Target, a tyrosine specific protein phosphatases domain-containing protein from Pseudomonadota: MQVPGEPLQIDTVSLPGNGMVGMCCCPGRLEFSSVGVRTRDLDRDLGVIIDWEPLTVISLIEQHEFSILGVAHLPERYEIAPFEWYHCPITDLGAPGARFESQFADIEPELLAQLSRGEKILLHCAAGLGRAGTIAARLLIGVGELPVDAIDSVRRARPGAIESKSQEDYLRSLTSGKFPS

Starting minibinder: GEEEQREQLRAIQESLVAIERLHEEMEDVLANNPTESEARLIYKIAGYAKNYLEEALQALDESGDTSPAALAAQAEAEKLRARAERIMEEAASQ

A model of the two together, with the target as the first chain:
Amino acid sequence: MQVPGEPLQIDTVSLPGNGMVGMCCCPGRLEFSSVGVRTRDLDRDLGVIIDWEPLTVISLIEQHEFSILGVAHLPERYEIAPFEWYHCPITDLGAPGARFESQFADIEPELLAQLSRGEKILLHCAAGLGRAGTIAARLLIGVGELPVDAIDSVRRARPGAIESKSQEDYLRSLTSGKFPS
Amino acid sequence: GEEEQREQLRAIQESLVAIERLHEEMEDVLANNPTESEARLIYKIAGYAKNYLEEALQALDESGDTSPAALAAQAEAEKLRARAERIMEEAASQ
């Protein structure tokens, strides 16, 4: 018997000034469990995101992951959604690399400004844990938190977030409040 | 009961359709000069599919259901398990 899937879970970290960073799995993705393989309801998941009212959504999966996760049409849905969308891919289980840094430098100052104004930013990868958690913590560090505090906050909000040693090391190497210019 | 077994069979049948589509996507990626990252992801996902298929085959066997639909699901699950193994082998060779 198939039970309707659980609603998309968005776990949040709040910042001073009422900004929020949310983390979730890829909406509409294929999921494997002992009881079956099922595709999440993409329309329902997007409804949850829209109701959460992010100003910006950032997808951290690699390009090929859209089709393999069963969401090949997700970019088209994002392009018409009532939020800004950016695709900033990071290698699964990896720390951000030079290509990510170049792309993210272009938008990070505006993201931090949005957070300071009380806006919401949503991050997702495949599971919403490693890559999404890493960039959530990066944004907290960008607004002035120490790396250790940012990591702790993200993990309290979403247990299991920031999955690899390389992701932790990346975060601990960042300087609080410093922005690329 | 019989209703629970009927629902289990339907869930398995739906999962087999999803896995077949997934296999087609993974094979297409592997056929087009995959990156190491692509191959690693495919190996992992095909492994999850293989594990589910083994569990589905065990459940079908334990049910004792010999209806045409259950026998067809068993045959399809066996076919897909072998396909997942081949996908994993190809991904690992990258």
């Amino acid at each position: 018997m198939q039970v309707p899937g659980e609603p998309l879970q968005i776990d949040t970290v709040s910042l001073p000034g009422n900004g929020m960073v949310g983390m979730c799995c890829c909406p509409g993705r294929l999921e494997f469990s002992s009881v079956g393989v099922r595709t999440r309801d993409l329309d329902r998941d997007l409804g949850v995101i829209i109701d959460w009212e992010p100003l910006t959504v950032i997808s951290l999966i690699e390009q090929h992951e859209f089709s393999i996760l069963g969401v090949a049409h997700l970019p088209e849905r994002y392009e018409i959604a009532p939020f800004e969308w950016y695709h900033c891919p990071i290698t699964d289980l990896g720390a951000p690399g030079a290509r990510f840094e170049s792309q993210f430098a272009d938008i990070e100052p505006e993201l931090l400004a949005q957070l300071s104004r009380g806006e919401k930013i949503l991050l997702h990868c495949a599971a919403g844990l490693g890559r999404a958690g890493t960039i959530a913590a990066r944004l907290l560090i960008g607004v002035g938190e120490l790396p250790v505090d940012a990591i702790d906050s993200v993990r309290r909000a979403r247990p299991g977030a920031i999955e690899s040693k390389s992701q932790e090391d990346y975060l601990r190497s960042l300087t609080s409040g410093k922005f690329p210019s | 009961g019989e209703e629970e077994q009927r629902e289990q069979l339907r869930a398995i049948q739906e999962s087999l359709v999803a896995i077949e589509r997934l296999h087609e996507e993974m094979e297409d990626v592997l056929a087009n000069n995959p990156t190491e990252s692509e191959a690693r992801l495919i190996y992992k996902i095909a492994g999850y599919a293989k594990n589910y298929l083994e569990e589905a085959l065990q459940a079908l066997d334990e049910s004792g259901d010999t209806s045409p639909a259950a026998l067809a699901a068993q045959a399809e699950a066996e076919k897909l398990r072998a396909r997942a193994e081949r996908i994993m082998e190809e991904a690992a060779s990258q």

All structures and effects were computed, by comparing predicted interfaces, and none was measured.

## Mutant 1: S15R/S37T

Binder Ser15, in helix 1, lay against target Val37 and hydrogen-bonded to its backbone; binder Ser37, in helix 2, grazed target Glu62 and His64. With S15R/S37T, the binder's predicted hold on the target loosened sharply. No reliable pose emerged. Arginine may have been too bulky for the serine's site, although neither substitution was tested alone.

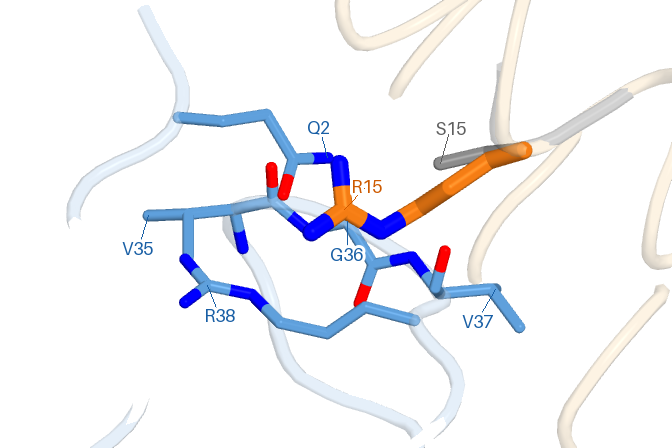
S15R overlaid on the earlier pose, with the old side chain gray, the new one orange, and target residues including Val37 and Arg38 blue. The close-ups each come from a single predicted structure, whose polar contacts are dashed; a bond that most other predictions lack is treated as absent in the text.

## Mutant 2: E7K/A49K

Binder Glu7 had no consistent partner, whereas Ala49 in helix 2 rested on target Phe32. E7K/A49K seemed to diminish predicted affinity greatly. The binder could not be placed with confidence, plausibly because a long, charged lysine did not fit where a methyl group had met the aromatic ring.

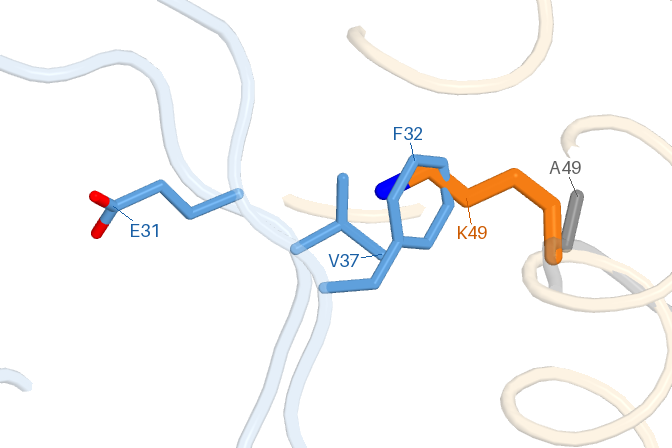
A49K overlaid on the earlier pose, near target Glu31, Phe32 and Val37.

## Mutant 3: E14Y/R21T

In binder helix 1, Glu14 brushed target Gln2, and Arg21 made no lasting contact. With E14Y/R21T, the modelled association seemed to deteriorate. The pose became uncertain, which the sparse original contacts did not explain.

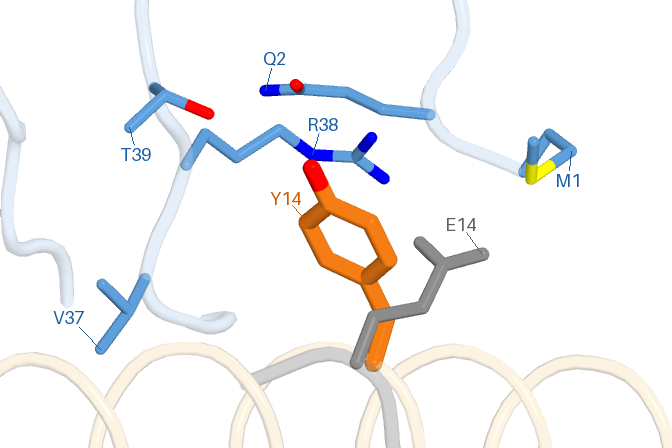
E14Y with target Gln2, Arg38 and Thr39.

## Mutant 4: A11F

Binder Ala11, in helix 1, had no stable contact with the target. With A11F, the predicted hold was essentially unchanged. The ring lay against target Arg38, apparently to little benefit, and the starting sequence remained the working design.

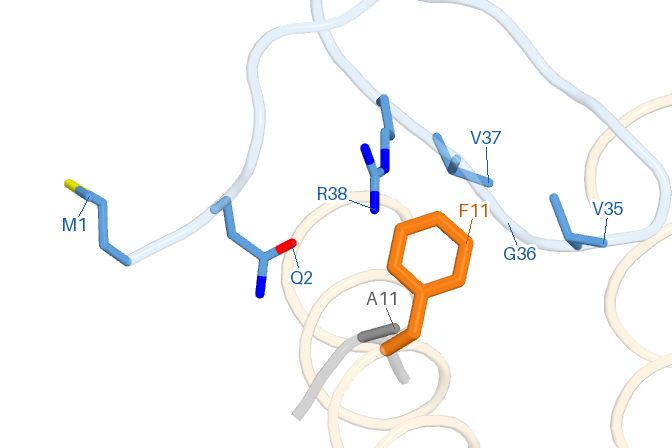
A11F with target Val35, Val37 and Arg38.

## Mutant 5: V29F

Binder Val29, late in helix 1, only just reached target Ile68. V29F seemed to enhance predicted affinity greatly and entered the working design. Phenylalanine packed against His64 and Ile68 on a target helix, although binder Ile42 lost its contact with the latter. The larger side chain probably buried surface that valine could not cover.

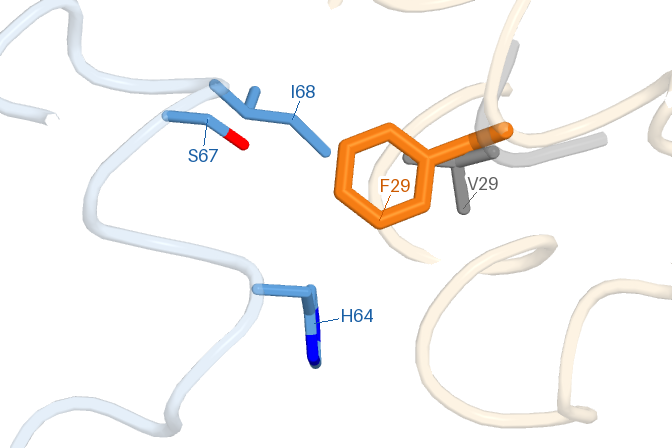
V29F with target His64, Ser67 and Ile68.

## Mutant 6: F29Q/S37K

In the working design, binder Phe29 covered target His64 and Ile68, and binder Ser37 hydrogen-bonded to target Glu62. With F29Q/S37K, the computed association seemed to deteriorate markedly. Glutamine kept target Ile68 and hydrogen-bonded to Ser67 but lost His64. Lysine formed a salt bridge with target Glu62, and both touched and hydrogen-bonded to Thr91. These polar contacts, which must compete with water, apparently could not replace aromatic packing, though lysine may have carried its own cost.

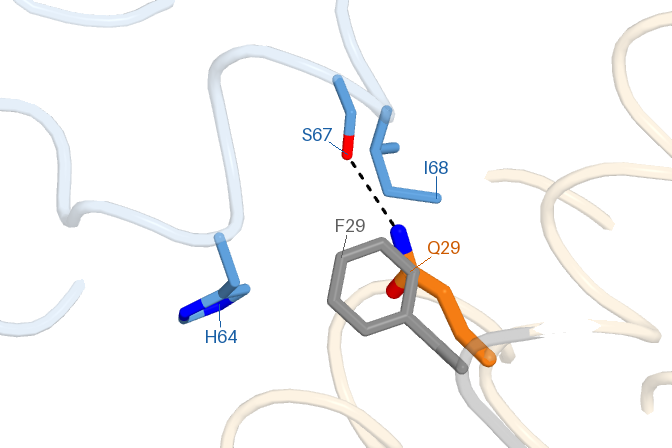
F29Q with target His64, Ser67 and Ile68.

## Mutant 7: I19M/S37K

Binder Ile19, in helix 1, rested on target Val37, while binder Ser37 bonded to target Glu62. With I19M/S37K, the predicted hold loosened severely. No dependable pose was found. Lysine at position 37 was shared with the previous mutant and was therefore suspect, but flexible methionine may also have packed less well than isoleucine.

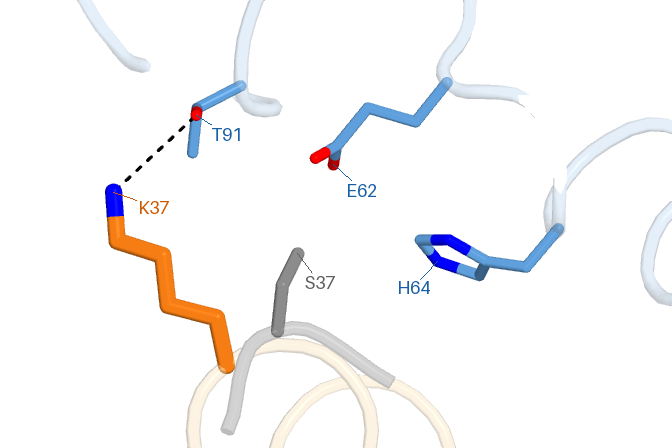
S37K with target Glu62, His64 and Thr91.

## Mutant 8: A18I/L41F

Binder Ala18, in helix 1, now only grazed target Val37, and binder Leu41, in helix 2, contacted target Glu65 and Ile68. A18I/L41F seemed to enhance predicted affinity substantially, and both substitutions were carried forward. Isoleucine engaged target Val37 and Arg38, while phenylalanine added target His64, Leu69 and Asp92 to leucine's partners. Binder Glu25, Ile42 and Ile45 also closed on target Ile68. Fuller packing at both sites was the likely cause, but this mutant did not separate their contributions.

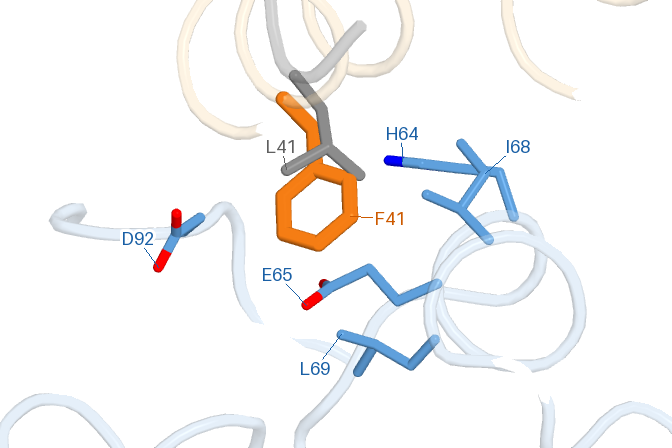
L41F with target His64, Glu65, Ile68, Leu69 and Asp92.

## Mutant 9: I18V/F41M

Binder Ile18 contacted target Val37 and Arg38, and binder Phe41 sat between the target helix and the loop residue Asp92. With I18V/F41M, the modelled association seemed to deteriorate sharply. Valine lost target Arg38, methionine lost target Leu69 and Asp92, and binder Glu25, Ile42 and Ile45 withdrew from target Ile68. Both replacements were hydrophobic, suggesting that size and shape also mattered.

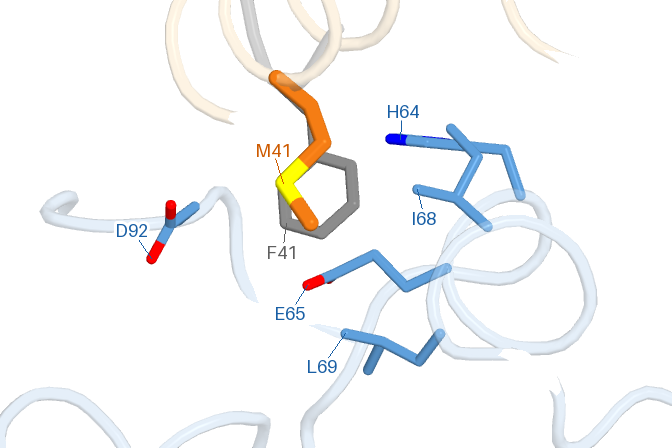
F41M with target His64, Glu65, Ile68, Leu69 and Asp92.

## Mutant 10: E38Q

Binder Glu38, in helix 2, leaned on target His64. With E38Q, the predicted hold was about the same, and the substitution was not kept. Glutamine preserved the contact, and binder Glu25 gained packing against target Ser67. The charge at position 38 appeared dispensable.

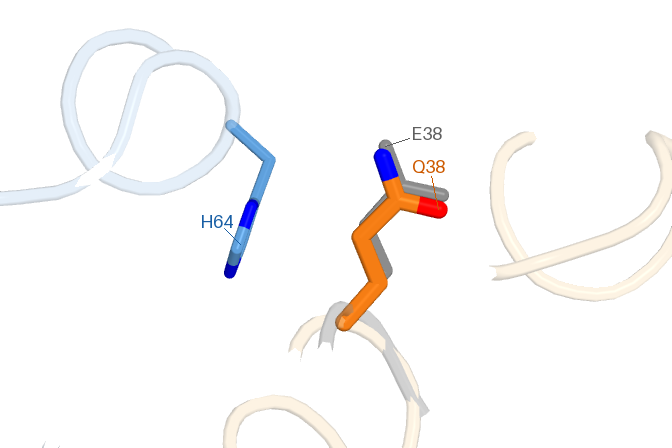
E38Q with target His64.

## Mutant 11: S15V

Binder Ser15 touched target Val37 and hydrogen-bonded to its backbone. S15V seemed to diminish predicted affinity. Valine retained the packing but had no hydroxyl for the bond, and binder Ile19 lost contact with target Val37. Together with the arginine mutant, this suggested that the target strand favored a small hydrogen-bonding partner here.

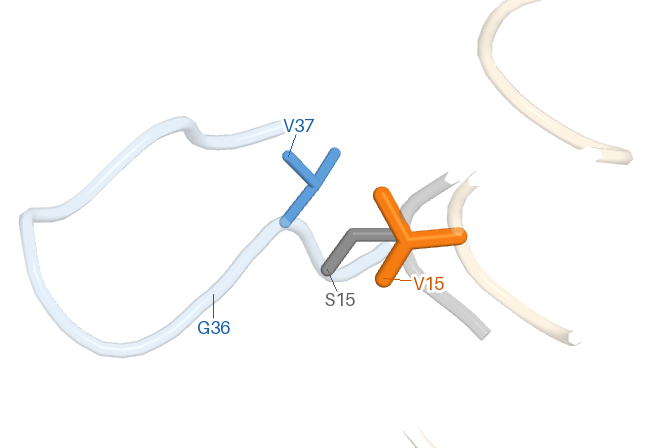
S15V with target Gly36 and Val37.

## Mutant 12: Y52R

Binder Tyr52, in helix 2, lay over target Gly36 and Val37. With Y52R, the computed association seemed to deteriorate greatly. The binder's position became uncertain. Glycine leaves room for a flat ring to settle against the backbone, a role that flexible, charged arginine probably filled poorly.

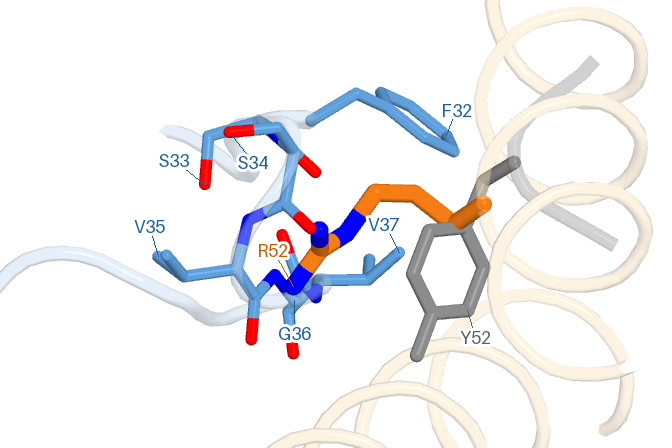
Y52R overlaid on the earlier pose, near target Phe32 through Val37.

## Mutant 13: E55N

Binder Glu55, in helix 2, made only glancing contact with target Ser34. With E55N, the predicted hold was effectively unchanged, and the working design kept glutamate. Asparagine touched the same loop residue just as lightly, while binder Glu25 gained packing against target Ser67. Position 55 was probably too peripheral to matter much.

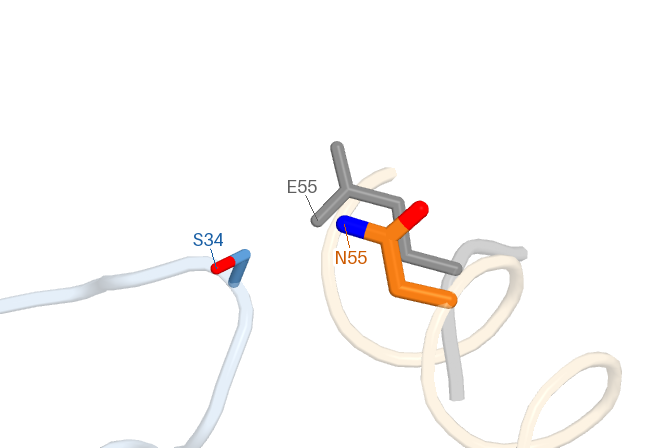
E55N with target Ser34.

## Mutant 14: I18V/F41A

Binder Ile18 met target Val37 and Arg38, while binder Phe41 reached target His64, Glu65, Ile68, Leu69 and Asp92. I18V/F41A seemed to diminish predicted affinity severely. Valine kept only target Val37, alanine merely skimmed target His64 and Ile68, and binder Glu25 and Ile42 lost the latter. Shortening both side chains presumably left gaps in the interface.

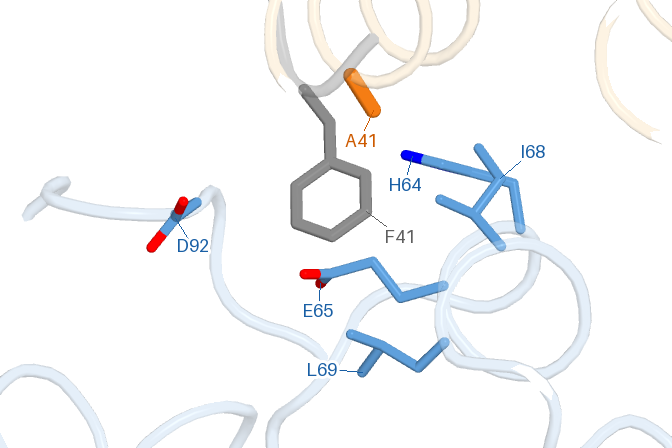
F41A with target His64, Glu65, Ile68, Leu69 and Asp92.

## Mutant 15: F41N

Binder Phe41, which bridged the target helix and Asp92, was here replaced alone. With F41N, the modelled association seemed to deteriorate. Asparagine retained only target His64, and binder Glu25 lost target Ile68, consistent with a need for the large nonpolar ring. The decline was smaller than in the double mutants containing I18V, hinting that binder Ile18 also contributed, although the replacements at position 41 differed.

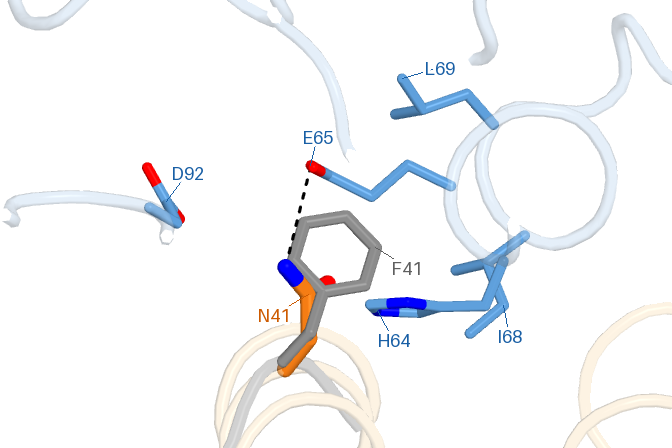
F41N with target His64, Glu65, Ile68, Leu69 and Asp92.

## Mutant 16: A11L/Y52F

Binder Ala11 now brushed target Val35, and binder Tyr52 covered target Gly36 and Val37. With A11L/Y52F, the predicted hold stayed about the same, and neither substitution was adopted. Leucine still only grazed target Val35, while phenylalanine spanned target Ser34 through Val37. The ring at position 52 thus appeared to matter more than its hydroxyl.

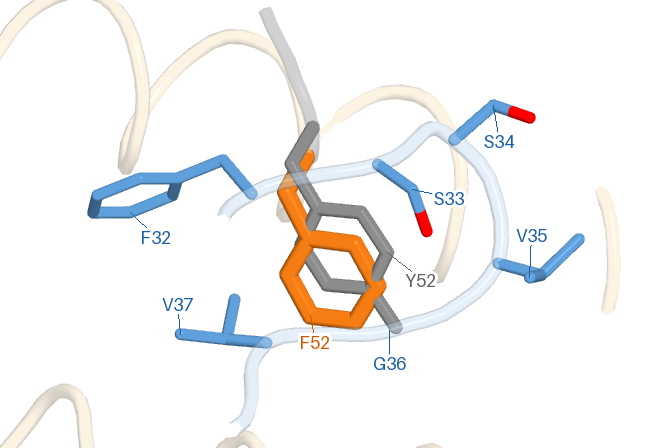
Y52F with target Phe32 through Val37.

## Final design and target preferences

The best design carried A18I/V29F/L41F. It had a confidently modelled interface and was predicted to bind far better than the starting sequence.

Final sequence: GEEEQREQLRAIQESLVIIERLHEEMEDFLANNPTESEARFIYKIAGYAKNYLEEALQALDESGDTSPAALAAQAEAEKLRARAERIMEEAASQ

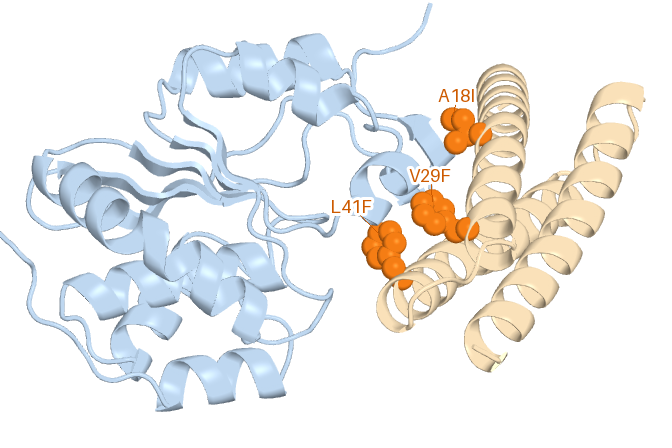
The final complex, with the target pale blue, the binder pale orange and the A18I/V29F/L41F side chains as orange spheres.

The predictions favored close packing on two target surfaces. At the target helix bearing His64 and Ile68, they preferred phenylalanine at binder positions 29 and 41. Around these rings, binder Glu25 and Ser37 hydrogen-bonded to target Ser67 and Glu62, respectively, and binder Lys44 formed a salt bridge with target Asp92.

Along the target strand containing Val37, the predictions favored a small hydrogen-bonding serine at binder position 15, an aromatic ring at 52 and probably isoleucine at 18 and 19. Binder Leu22, Ile45, Tyr48 and the small Ala49 surrounded target Phe32. Binder positions 11, 38 and 55 tolerated the substitutions tried.

The predictions argued against replacing the binder's rings at 29, 41 or 52 with nonaromatic side chains and against removing the Ser15 hydroxyl. On the evidence of double mutants only, they also disfavored lysine at binder positions 37 and 49.